User: The target is a bacterial MarR family EPS-associated transcriptional regulator: MLFDDGLQCGLFRLLQSDPMVSQRDLAKALGISLGKVNYCLKAFVDRGWVRPMQNNGTRRGYAYTITPDGMEAKERVSIRFLQRRVRQYQALQKEIEALRQETQERPLRIE

The starting design is a 66-residue minibinder: EEEEEEEEDNLSLSEMKDILIDFRETLIEIAKKVEDEEDREFIEELLKDFEELIELAEEIEEEEEE

Folding the sequences together gives this model.
Amino acid sequence: MLFDDGLQCGLFRLLQSDPMVSQRDLAKALGISLGKVNYCLKAFVDRGWVRPMQNNGTRRGYAYTITPDGMEAKERVSIRFLQRRVRQYQALQKEIEALRQETQERPLRIE
Amino acid sequence: EEEEEEEEDNLSLSEMKDILIDFRETLIEIAKKVEDEEDREFIEELLKDFEELIELAEEIEEEEEE
């Protein structure tokens, strides 16, 4: 099951920012269901990108540590997501520019 | 009559950040002209997305420091 690279990037950033974050808080921050968060975390663990740590301070949640492989994956996913978003916005920018030129060249003319 | 495009290389982090900043400034200008509340909200969501993307690019650059 393929995850959206934006979702993967967001999950990495949240776990790096607060390793003690609960799955419920992740769901709120990412705007997805709790079940999808659980699935994504299991996939990250299965891929060796993160691992849960024992946490005697609170029984509710696990601390998740990003592994060295996870840091490499985080960088790849982040760059891929950024490149995809930038290309999407470049295409939008071209569409806006074309519309601006059309409007300026023919304020009262039909195409 | 002419032009051929050959942009197959991935953009560098610096190039991506410059593009995002430039377009963010363009969106800010557009937001000043938009009267429809729904369109303004959409543009403000885009601006928030650009802020996050710029922050991400800066974060990656910091992790690559020498």
């Amino acid at each position: 099951m393929l995850f959206d690279d934006g979702l993967q990037c967001g999950l990495f950033r949240l776990l790096q920012s607060d390793p003690m974050v609960s799955q419920r808080d992740l769901a709120k921050a990412l705007g997805i269901s709790l079940g999808k968060v659980n699935y994504c975390l299991k996939a990250f663990v299965d891929r060796g990108w993160v691992r849960p740590m024992q946490n005697n301070g609170t029984r509710r949640g696990y601390a998740y540590t990003i592994t060295p492989d996870g840091m490499e994956a985080k960088e790849r996913v982040s760059i891929r997501f950024l490149q995809r978003r930038v290309r999407q916005y470049q295409a939008l920018q071209k569409e806006i520019e074309a519309l601006r030129q059309e409007t300026q060249e023919r304020p009262l003319r039909i195409e | 009559e002419e032009e051929e495009e050959e942009e197959e290389d991935n953009l560098s982090l610096s190039e991506m950040k410059d593009i995002l900043i430039d377009f963010r400034e363009t969106l800010i200008e557009i937001a000043k002209k938009v009267e429809d509340e729904e369109d303004r909200e959409f543009i403000e969501e885009l601006l928030k997305d650009f802020e996050e993307l710029i922050e991400l690019a800066e974060e990656i650059e910091e992790e690559e420091e020498e």

How does it sit on the target?

Advisor: Its two helices lie along a helical face of the target. In helix 1, Met16, Ile19 and Leu20 gather around target Val86, while Phe23 meets target Tyr89, Leu92 and Gln93. In helix 2, Leu46, Asp49, Phe50 and Leu53 surround target Tyr89, and Glu59 and Glu63 pair with basic target residues farther along. All structures and outcomes here are computed predictions, plausible but untested by experiment.

Each mutant is made from, and compared with, the best design so far, called the incumbent.

User: Would the A57K/E63R/E64T mutant bind less well than the starting design?

Advisor: Yes, it is predicted to bind far less well. Binder Glu63 forms a salt bridge with target Lys74, which arginine would probably repel. That may outweigh any relief from removing binder Glu64 beside the like-charged target Glu75, though the mutant cannot be placed reliably.

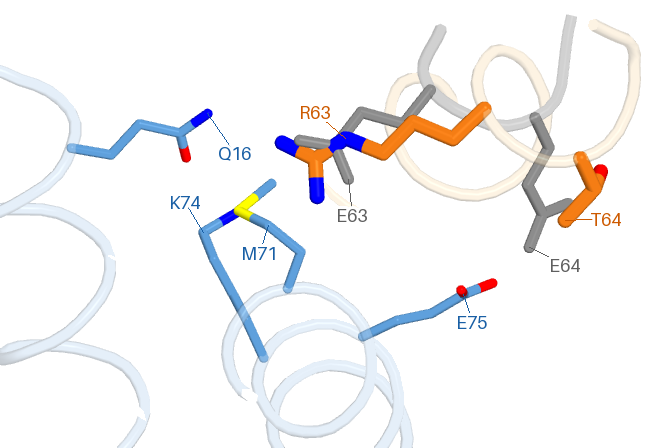
E63R/E64T near target Met71, Lys74 and Glu75, with old side chains gray, new ones orange and target residues blue. These views use one predicted model apiece and draw its polar contacts as dashes; the text counts only contacts that most of the models share.

User: Is M16F/F50Y/E55M beneficial, detrimental or neutral?

Advisor: Strongly detrimental, by prediction. The binder's flexible Met16 fits against target Leu82, Gln83 and Val86, where a rigid ring may not, and F50Y adds a hydroxyl near target Tyr89. With no dependable pose, the cause stays open.

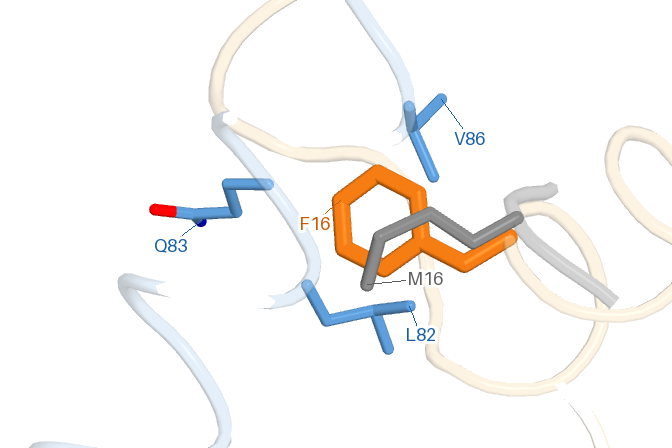
M16F beside target Leu82, Gln83 and Val86.

User: With L11E/L46A/I60V, does the binder become less sticky?

Advisor: Yes, it is expected to be less sticky. Binder Leu46 rests on target Tyr89, and binder Ile60 on target Ser78 and Ile79. Shortening both plausibly loosens the packing, but the new contacts are uncertain.

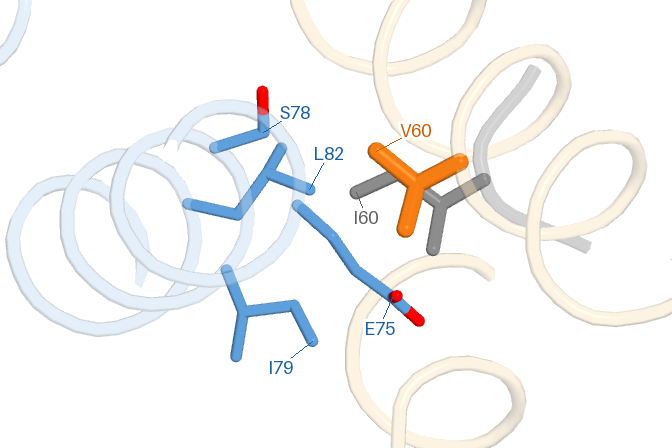
I60V near target Ser78, Ile79 and Leu82.

User: Is binding worse or better with T26I/L46I/L53M?

Advisor: Predicted binding is worse. Binder Ile46 still touches target Tyr89, but binder Met53 loses the leucine's contact with that ring while keeping target Phe81, Leu82 and Arg85. Binder Ile26 makes no lasting contact. Binder Asp49 also loses its hydrogen bond to Tyr89, and binder Ile19 leaves target Gln90, suggesting a looser fit around the tyrosine.

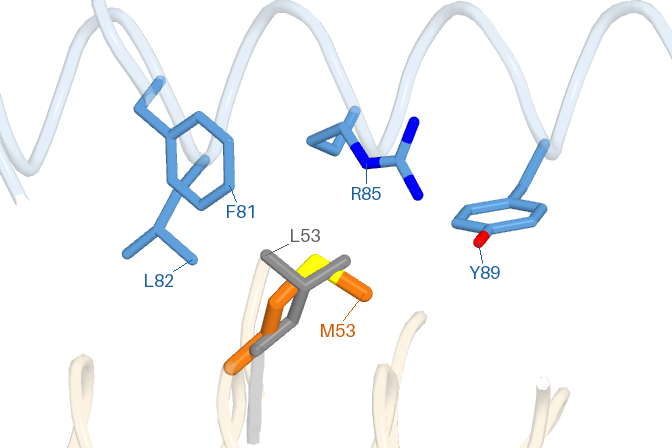
L53M among target Phe81, Leu82, Arg85 and Tyr89.

User: Does K33E/R40K/D49R improve binding, or is it a liability?

Advisor: It is a large predicted liability, leaving no trustworthy pose. Binder Lys33 and Arg40 have no steady partners on the target, whereas binder Asp49 pairs with target Arg85 and hydrogen-bonds to target Tyr89. Placing a positive charge beside Arg85 is the likeliest problem.

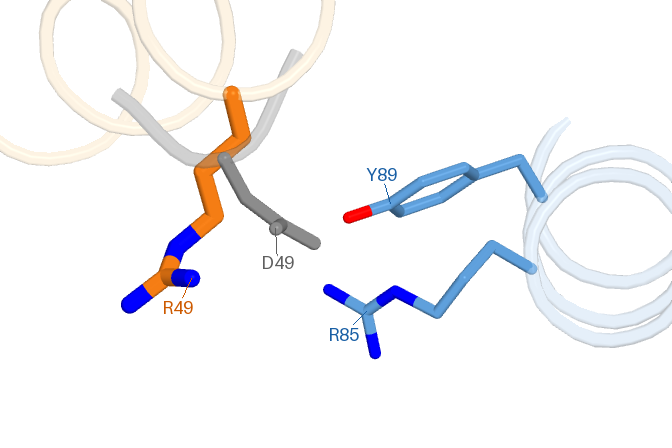
D49R beside target Arg85 and Tyr89.

User: How would F23H/E55W/A57F change engagement with the target?

Advisor: It greatly weakens modelled engagement. Histidine is smaller and more polar than binder Phe23, so it may cover target Tyr89 and Leu92 poorly. A ring replacing binder Ala57 could also crowd target Leu82, though the mutant's placement is unresolved.

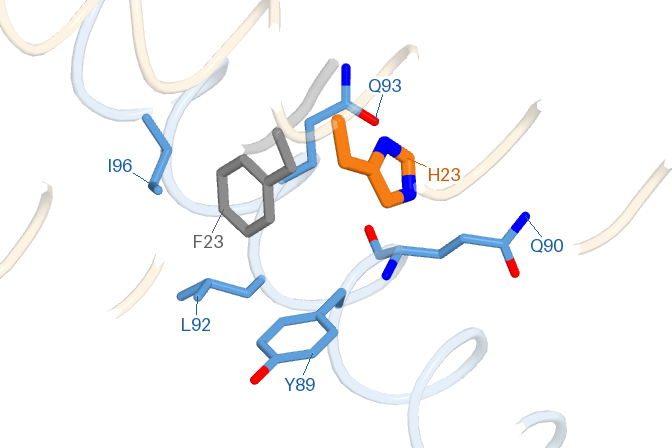
F23H near target Tyr89, Leu92 and Gln93.

User: Would F23M/D49Y/F50V bind less well than the incumbent?

Advisor: Yes, far less well in the prediction. All three original residues contact target Tyr89, and D49Y also removes the charge that pairs with target Arg85. No clear pose emerges, and their effects cannot be separated.

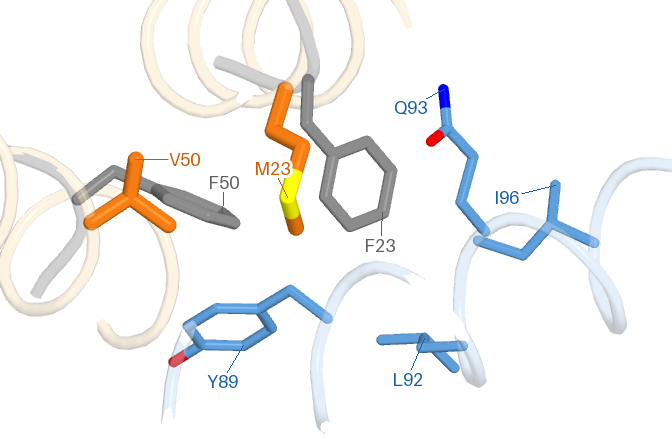
F23M/F50V laid onto the incumbent's pose, near target Tyr89, Leu92 and Gln93.

User: Choose one label for L11T/D49Y/E59W: beneficial, detrimental or neutral.

Advisor: Detrimental, by a wide computed margin. The binder gives up two acids: Asp49, facing target Arg85, and Glu59, bridging target Arg13 and Lys74. Where the new rings settle is unclear, but neither can form a salt bridge.

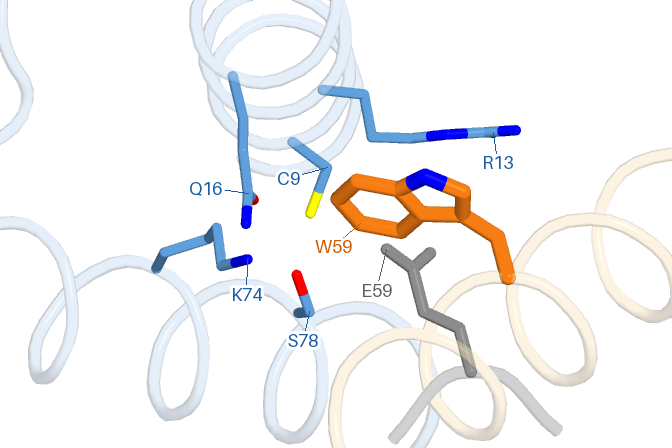
E59W near target Arg13, Lys74 and Ser78.

User: Does F23N/D49Q/E59G make the binder less sticky?

Advisor: Yes, much less sticky, as modelled. The same two charges disappear, along with the binder's Phe23 ring, and glycine may destabilize helix 2. These are inferences from the old contacts, since the new arrangement is uncertain.

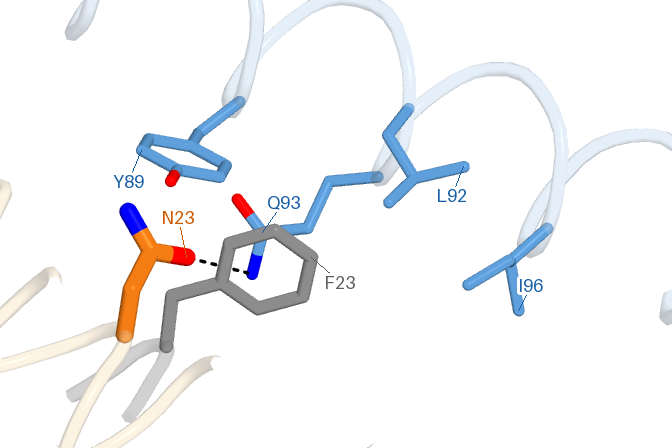
F23N near target Tyr89, Leu92 and Gln93.

User: Is binding worse or better with L11V/L20F/F23Y?

Advisor: It is predicted to be worse. Enlarging binder Leu20 may crowd target Val86, and a hydroxyl on binder Phe23 may not suit its snug place by target Leu92. There is no reliable pose to confirm either idea.

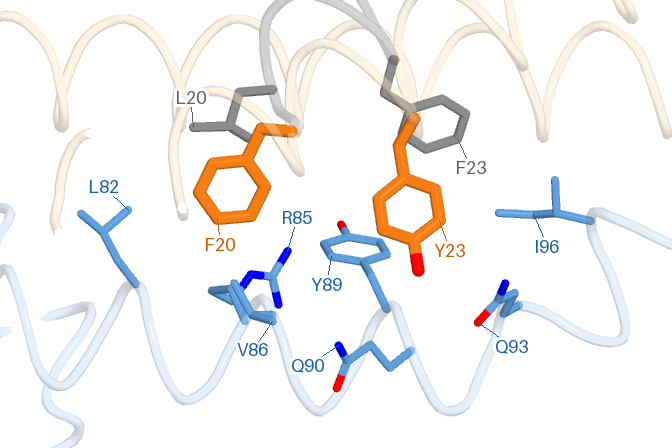
L20F/F23Y near target Val86, Tyr89 and Gln93.

User: Is L46R/L56T/E63Q an improvement or a liability?

Advisor: A predicted liability, with the bound geometry in doubt. Binder Leu46 lies against target Tyr89, and binder Leu56 against target Cys9, Arg13 and Ser78. Polar replacements probably pack less well there, and E63Q gives up the salt bridge to target Lys74.

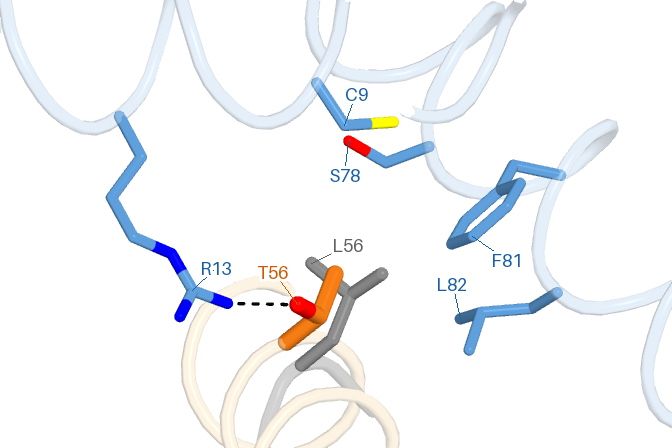
L56T near target Cys9, Arg13 and Ser78.

User: How would I19V/L20A/D49Q change engagement?

Advisor: It is expected to weaken sharply. Trimming binder Ile19 and Leu20 would leave target Val86 less covered, while glutamine lacks the charge that attracts target Arg85. The mutant finds no convincing position.

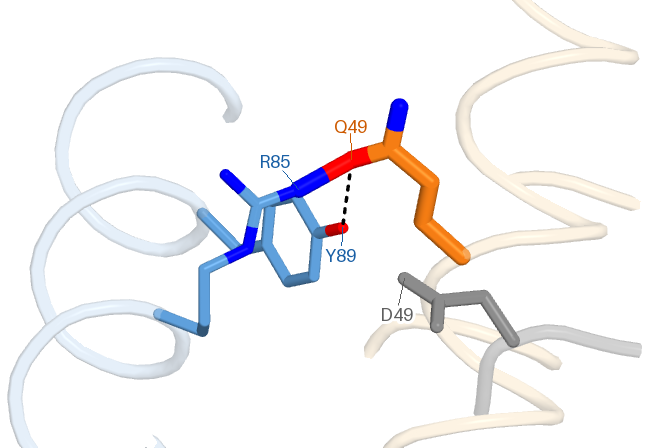
D49Q beside target Arg85 and Tyr89.

User: Would I19G/F23N/E59Y bind less well than the incumbent?

Advisor: Yes, predicted binding falls steeply. Helix 1 loses two hydrophobic side chains that cover the target from Val86 to Gln93, and helix 2 loses an acid facing target Arg13 and Lys74. Stripping both helices may explain why no firm pose appears.

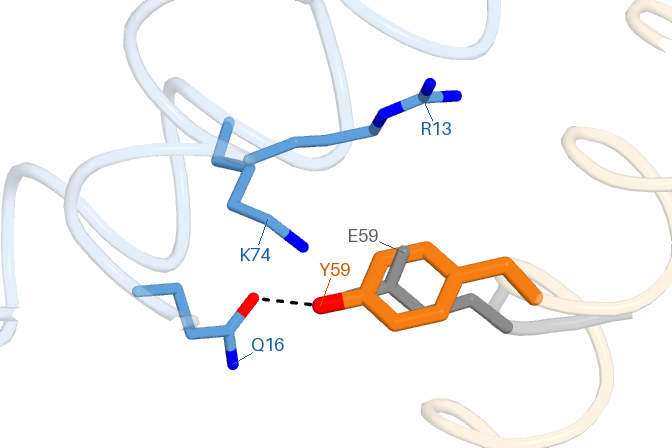
E59Y near target Arg13, Gln16 and Lys74.

User: Is D9E/E52D/E63F beneficial, detrimental or neutral?

Advisor: Beneficial, by prediction, so this mutant replaces the starting design as the incumbent. Binder Phe63 trades the salt bridge with target Lys74 for packing against target Met71 and Glu75, suggesting that this patch welcomes a nonpolar ring. Binder Glu9 gains a backbone hydrogen bond with target Arg87, and binder Leu56 now reaches target Phe81. Binder Asp52, like the glutamate before it, only grazes target Arg13. No single edit can take the credit.

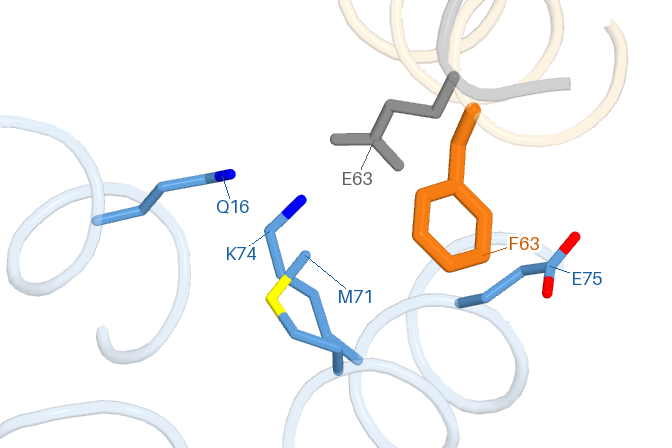
E63F near target Met71, Lys74 and Glu75.

User: With I19V/L20Q/F63Y, does the binder become less sticky?

Advisor: Yes, it is computed to be far less sticky. Target Val86 would face a shorter side chain at binder position 19 and a polar one at 20. The added hydroxyl near target Met71 and Glu75 might also matter, but the pose is too uncertain to tell.

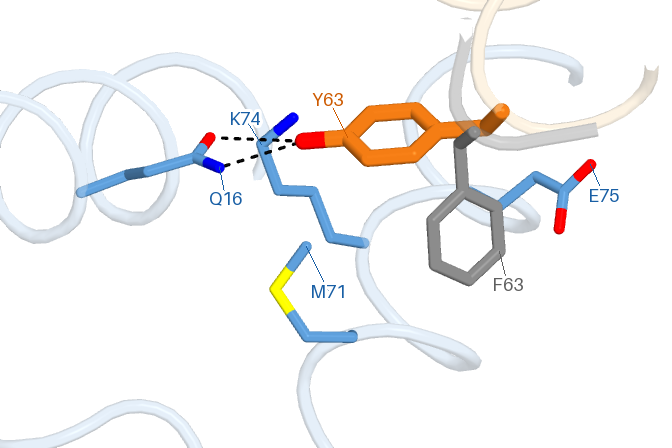
F63Y near target Met71, Lys74 and Glu75.

User: Is binding worse or better with E3L/D49E/F50V?

Advisor: Predicted binding is better, making this the incumbent. Binder Glu49 keeps both the salt bridge to target Arg85 and the hydrogen bond to target Tyr89, and binder Val50 still touches that ring. Binder Leu3 has no steady contact. Elsewhere, binder Thr26 gains a hydrogen bond to target Gln93, and binder Ile30 meets target Ile96. F50V also appears in the much poorer F23M/D49Y/F50V, so its companions there are the likelier cause of that loss.

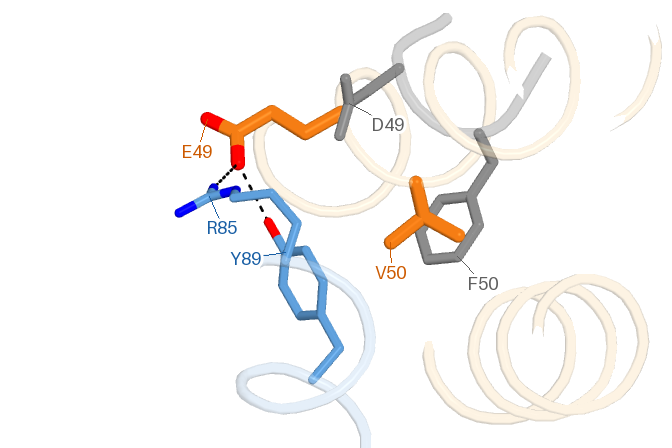
D49E/F50V beside target Arg85 and Tyr89.

User: Does E4W/L11M/L13V improve binding, or is it a liability?

Advisor: It improves modelled binding and becomes the incumbent. Binder Met11 lies against target Val86, whereas the leucine makes a backbone hydrogen bond with target Gln83. Binder Val13 settles on target Ile79, where its predecessor only brushes target Leu82. The added hydrophobic contact plausibly helps. Binder Trp4 has no stable partner, so contacts cannot explain any part it plays.

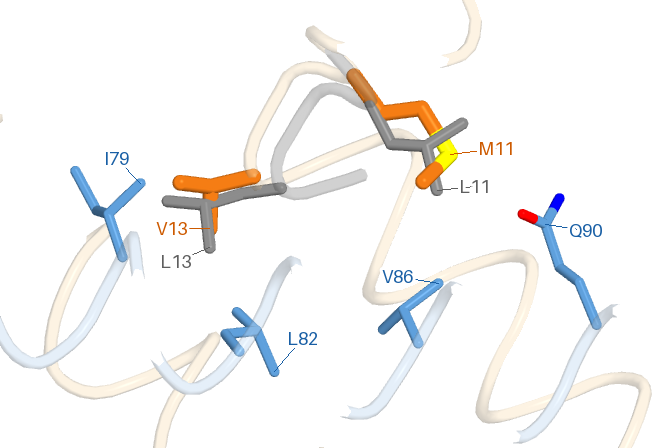
L11M/L13V near target Ile79, Leu82 and Val86.

User: How would L53V/E59S/I60V change engagement?

Advisor: It greatly weakens predicted engagement, so the incumbent stays. Binder Val53 keeps target Arg85 but loses target Phe81, Leu82 and Tyr89. Binder Ser59 drops the salt bridge to target Arg13, and binder Val60 shifts from target Ser78 and Ile79 to Leu82. Binder Leu20, Leu56 and Ala57 pick up contacts while Glu9, Met11 and Val13 lose theirs, suggesting that the shorter side chains let the whole binder shift.

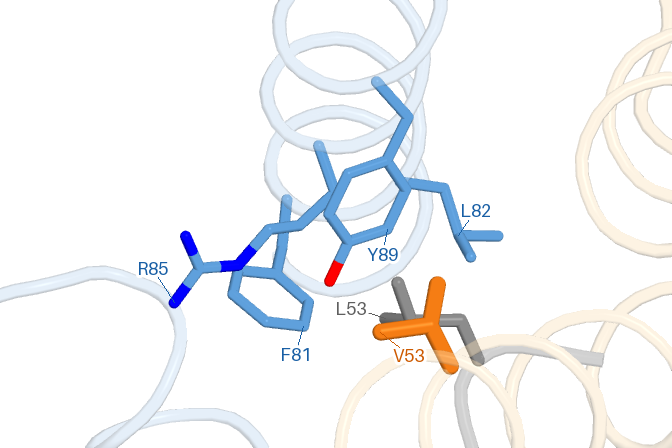
L53V among target Phe81, Leu82, Arg85 and Tyr89.

User: Which design is best overall?

Advisor: The one carrying E3L/E4W/D9E/L11M/L13V/D49E/F50V/E52D/E63F. It has a confidently modelled interface and is predicted to bind far better than the start.

Its sequence is: EELWEEEEENMSVSEMKDILIDFRETLIEIAKKVEDEEDREFIEELLKEVEDLIELAEEIEEFEEE

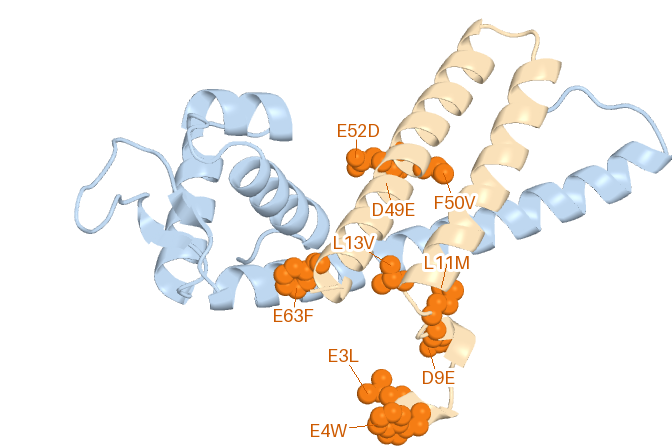
The whole final complex, with the target pale blue, the binder pale orange and side chains that differ from the start as orange spheres.

User: What does this target want from a binder?

Advisor: The predictions favor a continuous hydrophobic strip edged with acids, though every mutant combines edits, so individual preferences are inferred. Binder Met11, Met16, Ile19 and Leu20 cover target Val86, while binder Phe23, Leu46, Val50 and Leu53 enclose target Tyr89. Phenylalanine is favored at binder position 23 and leucine at 53, whereas valine suffices at 50. Binder Val13, Leu56 and Ile60 extend the strip across target Ser78, Ile79 and Phe81, and binder Phe63 carries it to target Met71.

Along the edge, the predictions favor an acid at binder position 49 for target Arg85 and Tyr89, and another at 59 for target Arg13, which also pairs with binder Asp52 in the final design. They argue against neutralizing or reversing the charges at 49 and 59, shrinking or adding polarity to positions 19, 20, 23, 46, 53, 56 and 60, and crowding positions 16, 20 or 57 with aromatic rings.